The target, a DUF3263 domain-containing protein from Rhodococcus, poses a mixed chemical problem. Its site combines small hydrophobic side chains, exposed loop backbone and several carboxylates, so a binder has to cover greasy surface while compensating any polar groups it takes out of water.

Target sequence: MTQAGRSEDDRIIDFALRWLPYGGGPAEDIVVGFGISPREFFARLDTLLRGPARPPHLDRAAVAALLRMCSRRLRMNEDIA

Starting design, a 72-residue helical minibinder: PTPLEEFLRNVRKLRRFFRRRLRRLKRLARAAIGDAEEAEEPIEAIKAPTKRLFRMAVETNFRNFLRALANQ

Co-folded model of the target and the binder:
């Protein structure tokens, strides 16, 4: 209905792509930039990549790499720097 | 869920995240230093930046909330 959800989804994807070579980004940047915990961030990214809101320009290799990153970060303990 | 409900839920989750973070940092400081009095200084040095980070995250959530209201 509104553009706000798609805009936030775009910001999530852009952040994840920028940080993909480095493991997905610092917890502090995620918390400040998006206002949610890293666990919540990567859970939302995983859902977004598996659903219809996924940007059509992402190729299958990029989607697979992002999903692997989500899995790694969801298993991590984000409480330690 | 309403924009207000989402905002309050996110702030509650953030409060829990930052409480867990501080508790873990205290445990690590005490284990590494061994003396409770000596551990107080490093713990105090971490509290202020951590509280600032929490406040910034709440402000991001508040901006998101206002944006959601503007779309109603």
């Amino acid at each position: 209905m509104t553009q706000a959800g798609r805009s936030e989804d775009d910001r999530i994807i852009d952040f994840a792509l920028r940080w993909l070579p480095y493991g997905g980004g610092p917890a502090e940047d995620i918390v400040v930039g998006f206002g949610i915990s890293p666990r919540e961030f990567f859970a939302r990214l995983d859902t977004l990549l598996r659903g219809p809101a996924r940007p059509p320009h992402l190729d299958r290799a990029a989607v697979a790499a992002l999903l692997r990153m989500c899995s790694r970060r969801l298993r991590m303990n984000e409480d330690i720097a | 869920p309403t924009p207000l409900e989402e905002f309050l839920r996110n702030v509650r989750k953030l409060r829990r995240f930052f409480r867990r973070r501080l508790r873990r940092l205290k445990r690590l400081a005490r284990a590494a230093i061994g003396d409770a009095e000596e551990a107080e200084e490093p713990i105090e040095a971490i509290k202020a930046p951590t509280k600032r980070l929490f406040r910034m995250a709440v402000e991001t959530n508040f901006r998101n909330f206002l944006r959601a209201l503007a779309n109603q």

All structures and binding effects here are computed, not measured. Each round is compared with the parent sequence, meaning the best design up to that point. Target residues are labelled as such, and all others belong to the binder.

## Round 1: positions 14, 17, 21 and 24

Leu14Ala+Phe17Arg+Arg21Phe+Arg24Trp alters the first helix. Leu14 and Phe17 both cover target Val31, Arg21 forms a salt bridge with target Glu28, and Arg24 has no steady partner. Predicted affinity falls sharply, and the binder cannot be placed reliably. Stripping hydrophobic cover and a charge pair together is the likely cause.

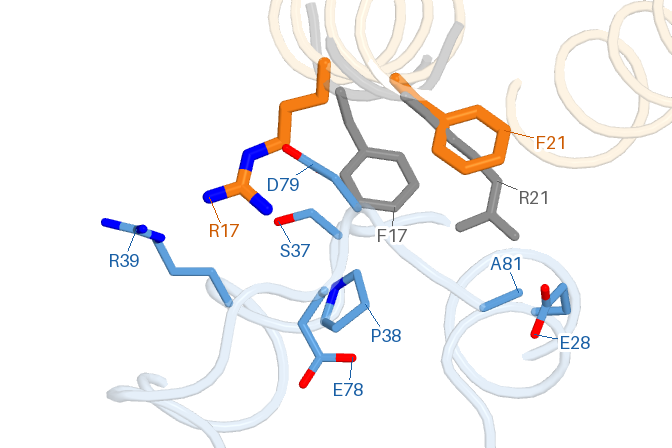
Phe17Arg+Arg21Phe overlaid on the parent pose near target Glu28 and Pro38, with old side chains gray, new ones orange and target residues blue. In every panel, a dashed line is a polar contact in that particular model; a bond that most other predictions lack is treated as absent in the text.

## Round 2: positions 6 and 49

Glu6Arg+Pro49Arg replaces two residues with no lasting target contact. The modelled interface improves greatly, and both mutations carry forward. Arg49 forms a salt bridge with target Glu28, while Arg6 stays unpaired. The new bridge is a plausible explanation, although removing a proline from the second helix or adding positive charge overall could also help.

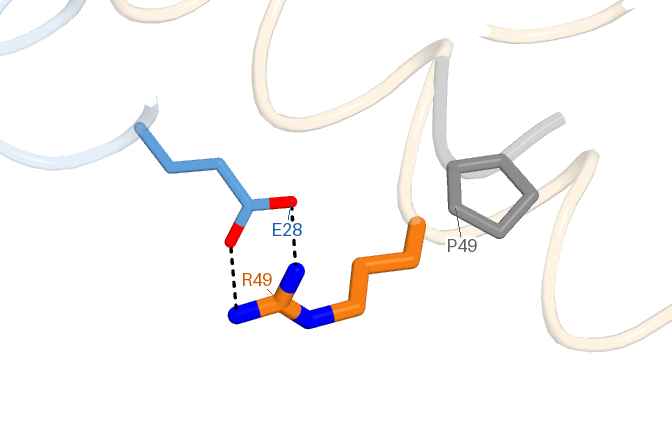
Pro49Arg beside target Glu28.

## Round 3: positions 42, 60 and 61

Next is Pro42Ala+Thr60Ile+Asn61Leu. Pro42 is off the interface, whereas Thr60 and Asn61 hydrogen-bond to the backbone of target Val32 and Gly35, respectively. The set is predicted to weaken binding severely, leaving no dependable complex. Neither isoleucine nor leucine has a polar side chain, so target backbone groups may be left unsatisfied.

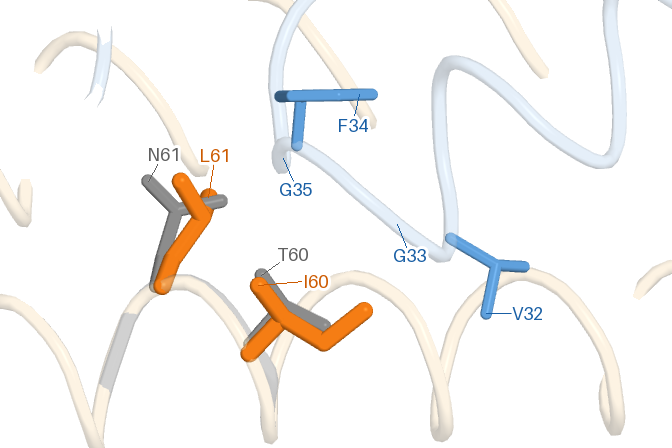
Thr60Ile+Asn61Leu overlaid on the parent pose, with target Val32 through Gly35.

## Round 4: positions 28, 49, 55 and 56

Leu28Glu+Arg49Ala+Arg55Lys+Met56Arg includes two interface positions: Arg49 pairs with target Glu28, and Met56 rests on target Val32. Predicted affinity is far lower, and the binding geometry is uncertain. Alanine cannot keep the salt bridge, and a charged arginine probably suits the valine less well than methionine does.

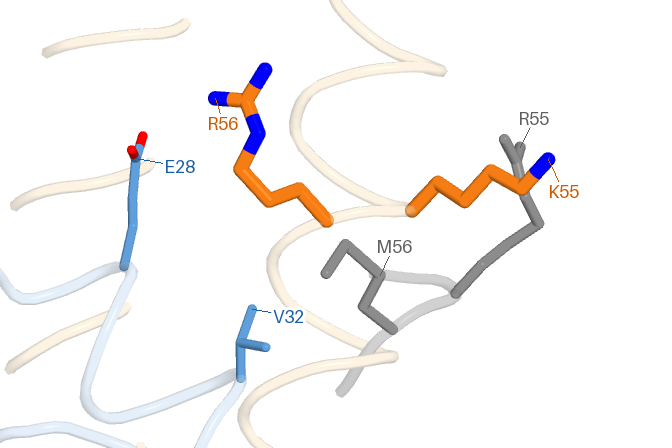
Met56Arg+Arg55Lys overlaid on the parent pose, with target Glu28 and Val32.

## Round 5: positions 30, 49 and 53

Arg30Ala+Arg49Lys+Leu53Glu changes the noncontacting Arg30 and two neighbours of target Glu28: Arg49 pairs with its charge, and Leu53 lies against it. The modelled interface deteriorates badly, with no trustworthy placement. A glutamate at 53 would plausibly repel target Glu28, though the shorter lysine may share the blame.

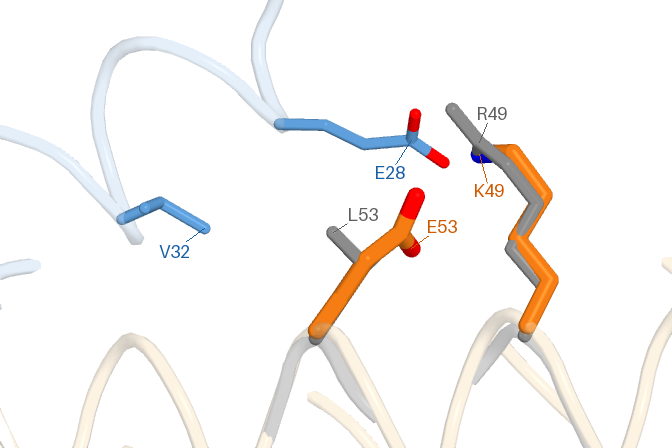
Leu53Glu+Arg49Lys overlaid on the parent pose, with target Glu28 and Val32.

## Round 6: positions 10, 21, 24 and 57

The mutations are Asn10Ile+Arg21His+Arg24Leu+Ala57Leu. Asn10 and Ala57 only graze the region around target Gly35, while Arg21 and Arg24 pair with target Glu28 and Asp79 in this parent. Predicted affinity falls steeply, and no clear docking emerges. Losing both arginines could account for that, and leucine may also crowd position 57.

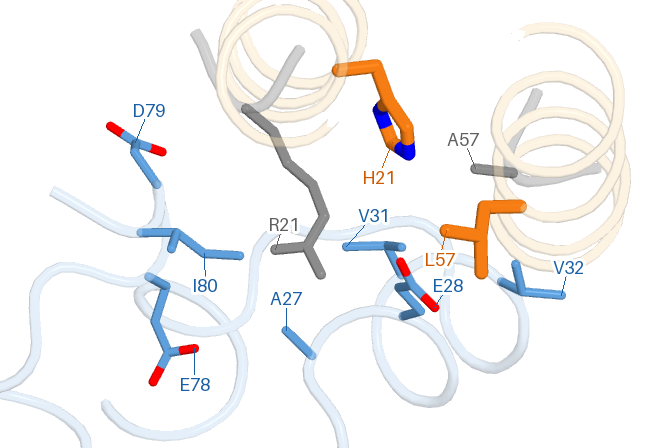
Ala57Leu+Arg21His overlaid on the parent pose near target Glu28, Val31 and Val32.

## Round 7: positions 18 and 60

Phe18Val+Thr60Phe replaces a ring touching target Val31 and the threonine bonded to the backbone of target Val32. The pair is predicted to impair binding heavily, and the complex is unresolved. Valine may be too short at 18, while phenylalanine at 60 puts bulk where a hydroxyl used to be.

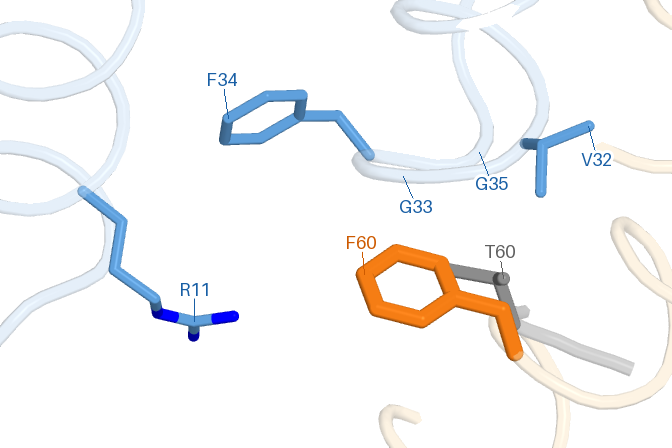
Thr60Phe overlaid on the parent pose, with target Arg11 and Val32 through Gly35.

## Round 8: positions 13, 17, 25 and 57

This round makes Lys13Arg+Phe17Tyr+Leu25Phe+Ala57Arg. Lys13 pairs with target Glu40, Phe17 covers target Val31 and Pro38, Leu25 has no target partner, and Ala57 skims target Val31, Val32 and Gly35. Predicted affinity is much lower, without a reliable structure to inspect. Ala57Arg is the chief suspect, since it brings a long, charged side chain to a largely nonpolar spot.

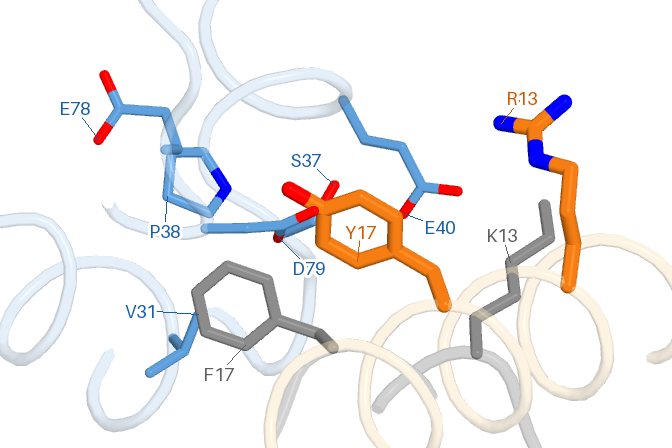
Phe17Tyr+Lys13Arg overlaid on the parent pose near target Val31, Pro38 and Glu40.

## Round 9: positions 24, 49 and 67

Arg24Asn+Arg49Trp+Arg67Ile removes three arginines. Arg24 lies along the target's tail and pairs with its Asp79, Arg49 pairs with target Glu28, and Arg67 sits near the like charge of target Arg11. Predicted affinity falls. Trp49 still leans on target Glu28, but Asn24 and Ile67 find no partners. The lost salt bridges apparently outweigh any relief from repulsion.

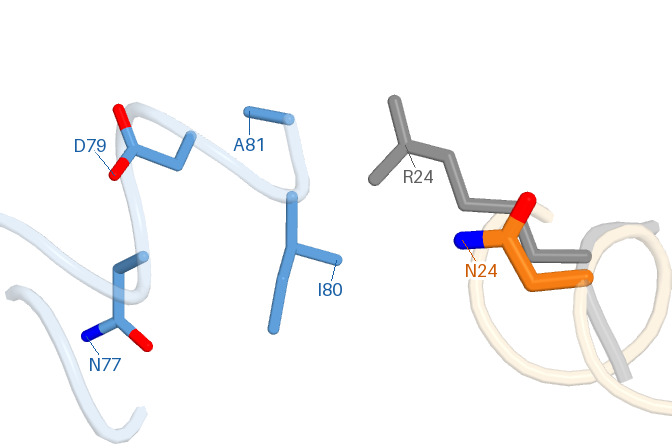
Arg24Asn with target Asn77, Asp79, Ile80 and Ala81.

## Round 10: positions 10 and 14

In Asn10Phe+Leu14Val, the outgoing Asn10 brushes target Gly35 and Ile36, and Leu14 sits against target Val31 and Gly35. The modelled interface deteriorates markedly. Phe10 settles onto target Gly35 and Ile36, but the binder shifts: Val14 meets target Ile80, Phe17 leaves target Val31 and Pro38, and Lys13 loses its salt bridge. Moving bulk along the helix seems to upset its register.

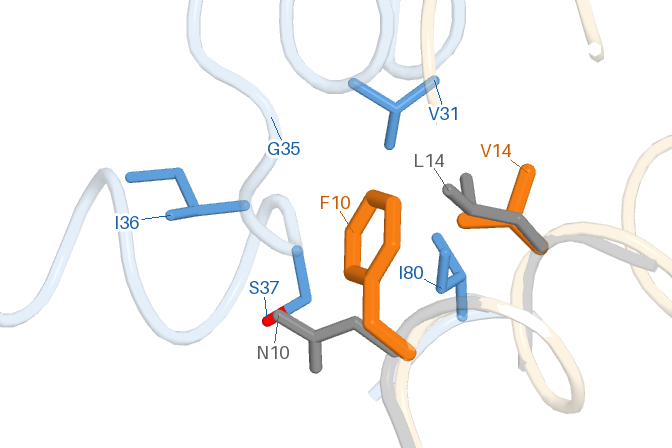
Asn10Phe+Leu14Val near target Val31, Gly35, Ile36 and Ile80, with the parent overlaid on the variant's pose.

## Round 11: positions 13, 17 and 25

Lys13Asp+Phe17Tyr+Leu25Val changes the partner of target Glu40, the ring over target Val31 and Pro38, and a leucine outside the interface. Predicted affinity rises, making this the parent sequence. Tyr17 keeps the ring contacts, Arg20 reaches target Ala81, and Asn64 hydrogen-bonds to the backbone of target Phe34 as Asn61 loses its own backbone bond. Asp13 now faces the like charge of target Glu40, so the contacts do not readily explain the gain.

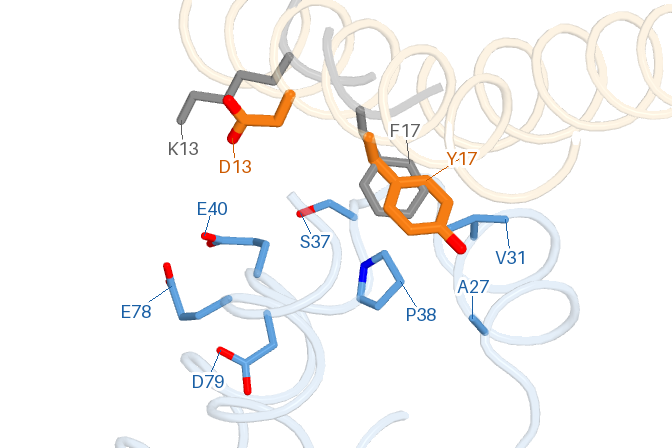
Phe17Tyr+Lys13Asp near target Val31, Pro38 and Glu40.

## Round 12: positions 9 and 56

Arg9Lys+Met56Tyr acts on Arg9, which pairs with target Glu40 in this parent, and Met56, which touches target Val32. Predicted affinity is essentially unchanged, and the parent stays. Both replacements keep those contacts, suggesting some latitude in the choice of cation at 9 and hydrophobic surface at 56.

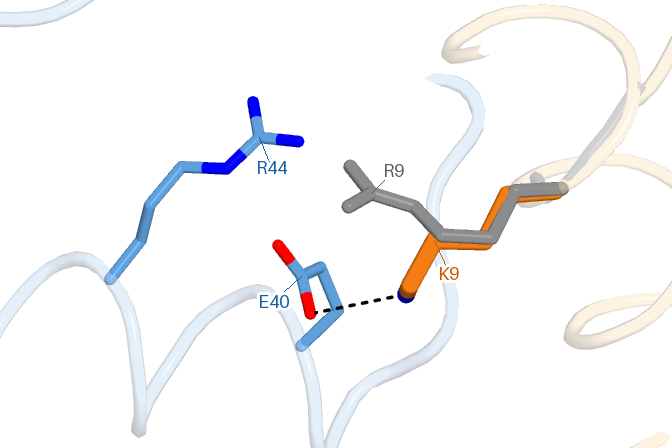
Arg9Lys with target Glu40 and Arg44.

## Round 13: positions 13 and 14

Asp13Glu+Leu14Met lengthens the acid near target Glu40 and replaces the leucine on target Val31, Gly35 and Ile36. The change is predicted to weaken binding. Yet Met14 keeps those contacts, Tyr17 adds target Ala27, and Glu13 gains a hydrogen bond to target Ser37 and a salt bridge to target Arg39 while staying near target Glu40. The contacts leave the loss unexplained, though ordering more flexible side chains may carry a cost.

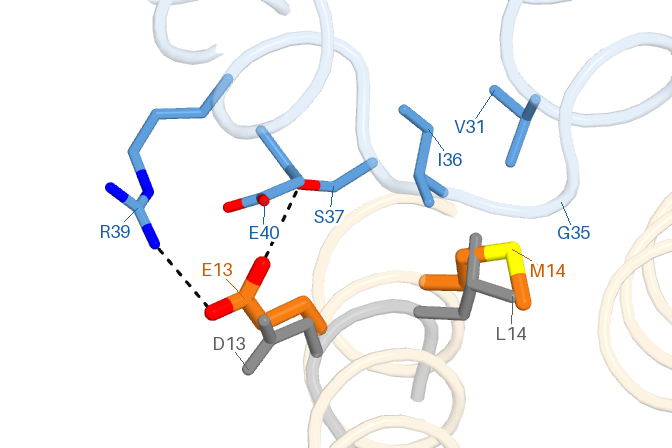
Leu14Met+Asp13Glu near target Val31, Ser37, Arg39 and Glu40.

## Round 14: positions 17, 18, 56 and 60

Tyr17Val+Phe18Gly+Met56Val+Thr60Trp spans both helices. Tyr17 and Phe18 meet target Val31, while Met56 and Thr60 engage target Val32. Predicted affinity falls drastically, and no credible bound arrangement remains. Three side chains shrink and the threonine hydroxyl gives way to a large ring, probably spoiling the central fit.

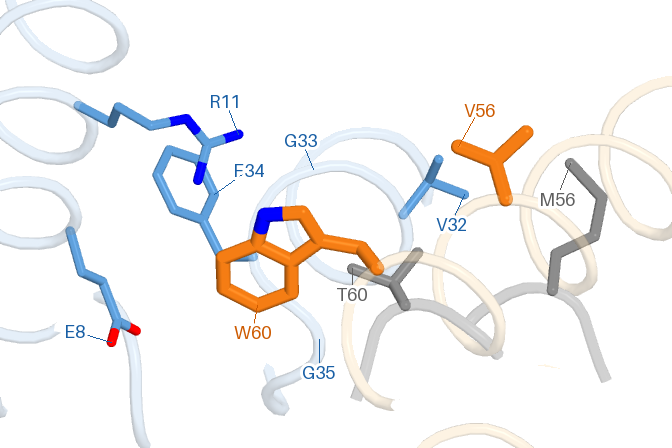
Thr60Trp+Met56Val with target Glu8, Arg11 and Val32 through Gly35.

## Round 15: positions 17 and 55

Tyr17Trp+Arg55Lys enlarges the ring on target Val31 and Pro38 and swaps a noncontacting arginine. The modelled interface is about as good as before, so neither mutation is kept. Trp17 holds the same contacts and adds target Ala27, while Lys55 stays free. Position 17 appears to accept aromatic rings of different sizes.

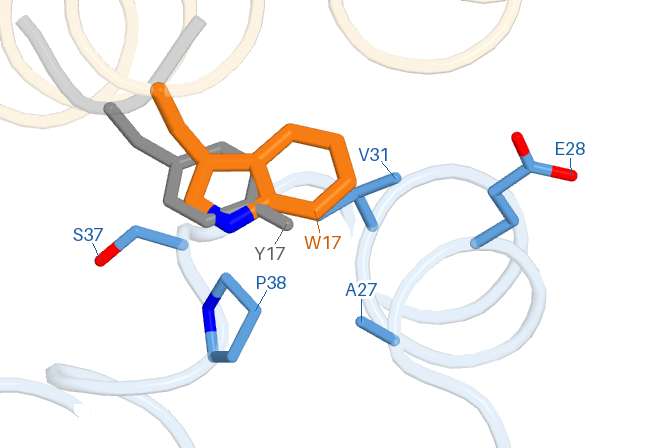
Tyr17Trp near target Ala27, Val31 and Pro38.

## Round 16: positions 16, 17, 25 and 42

Here the set is Arg16Glu+Tyr17Phe+Val25Leu+Pro42Glu. Arg16 is close to target Arg39, Tyr17 covers target Val31 and Pro38, and the other two lack steady contacts. Predicted affinity is higher, and all four enter the parent sequence. Phe17 additionally touches target Ala27, Glu78 and Asp79, while Arg20, Arg24 and Leu53 pick up target Asp79, Ile80 and Val32, respectively. Glu16, Leu25 and Glu42 have no target partners, and Asp13 is no longer near target Glu40. Less repulsion and broader packing may both contribute.

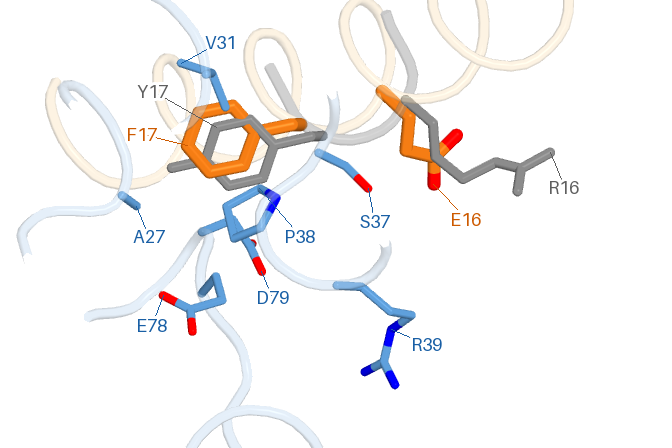
Tyr17Phe+Arg16Glu near target Val31, Pro38, Arg39, Glu78 and Asp79.

## Round 17: positions 20 and 57

Arg20Leu+Ala57Ile replaces residues lying against target Asp79 and Val31, respectively. It is predicted to impair binding greatly. Ile57 contacts target Val31 and Gly35, and Leu20 just reaches target Ile80, but the binder moves, and Phe17 and Arg24 lose packing against the target's tail. The branched isoleucine may act as a wedge.

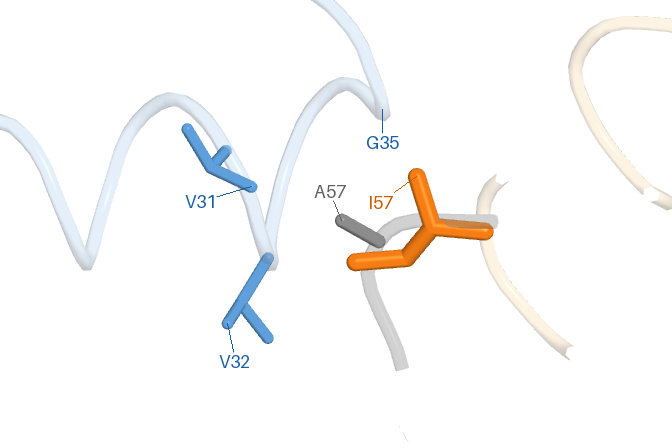
Ala57Ile with target Val31, Val32 and Gly35.

## Round 18: positions 17, 18, 49 and 61

Phe17Tyr+Phe18Ile+Arg49Lys+Asn61Met changes both rings on target Val31, a salt bridge partner of target Glu28, and the asparagine against target Gly35. Predicted affinity is far lower. Ile18 and Lys49 lose steady contact, Tyr17 no longer meets target Glu78 and Asp79, and Leu14 leaves target Gly35 and Ile36, although Met61 keeps its contact. Conservative as they look, the replacements at 18 and 49 may lack the necessary reach.

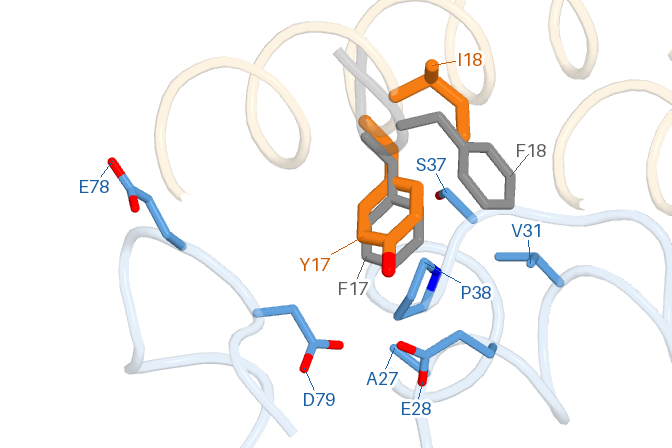
Phe17Tyr+Phe18Ile near target Glu28, Val31, Pro38 and Asp79.

## What the predictions favor

The best design is the round 16 sequence: PTPLERFLRNVRDLREFFRRRLRRLKRLARAAIGDAEEAEEEIEAIKARTKRLFRMAVETNFRNFLRALANQ

Its predicted affinity is far higher than that of the start, and its interface is modelled with confidence. The net change is Glu6Arg+Lys13Asp+Arg16Glu+Pro42Glu+Pro49Arg.

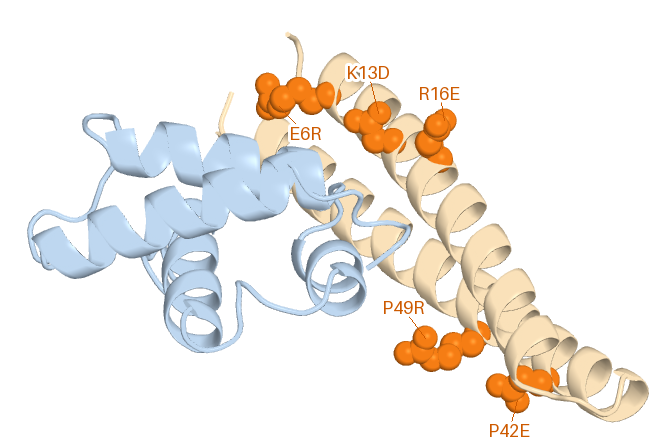
The final complex, with the target pale blue, the binder pale orange and side chains that differ from the start as orange spheres.

Every round combines mutations, so preferences at single positions are inferences. At the centre, the predictions favor hydrophobic cover for target Val31 and Val32: Leu14, an aromatic ring at 17, Phe18, Leu53, and methionine or tyrosine at 56. Beside the target's backbone they favor a small Ala57 and the polar Thr60, Asn61 and Asn64. Around the edge they favor positive charge, with Arg21 and Arg49 on target Glu28, arginine or lysine at 9 for target Glu40, and Arg20 and Arg24 along the acidic tail. Position 16, near target Arg39, may do better without a cation.

The predictions argue against shrinking 14, 17 or 18, enlarging 57, replacing Thr60 with a bulky hydrophobic residue, putting an acid at 53 or an arginine at 56, and giving up the arginines that pair with target Glu28.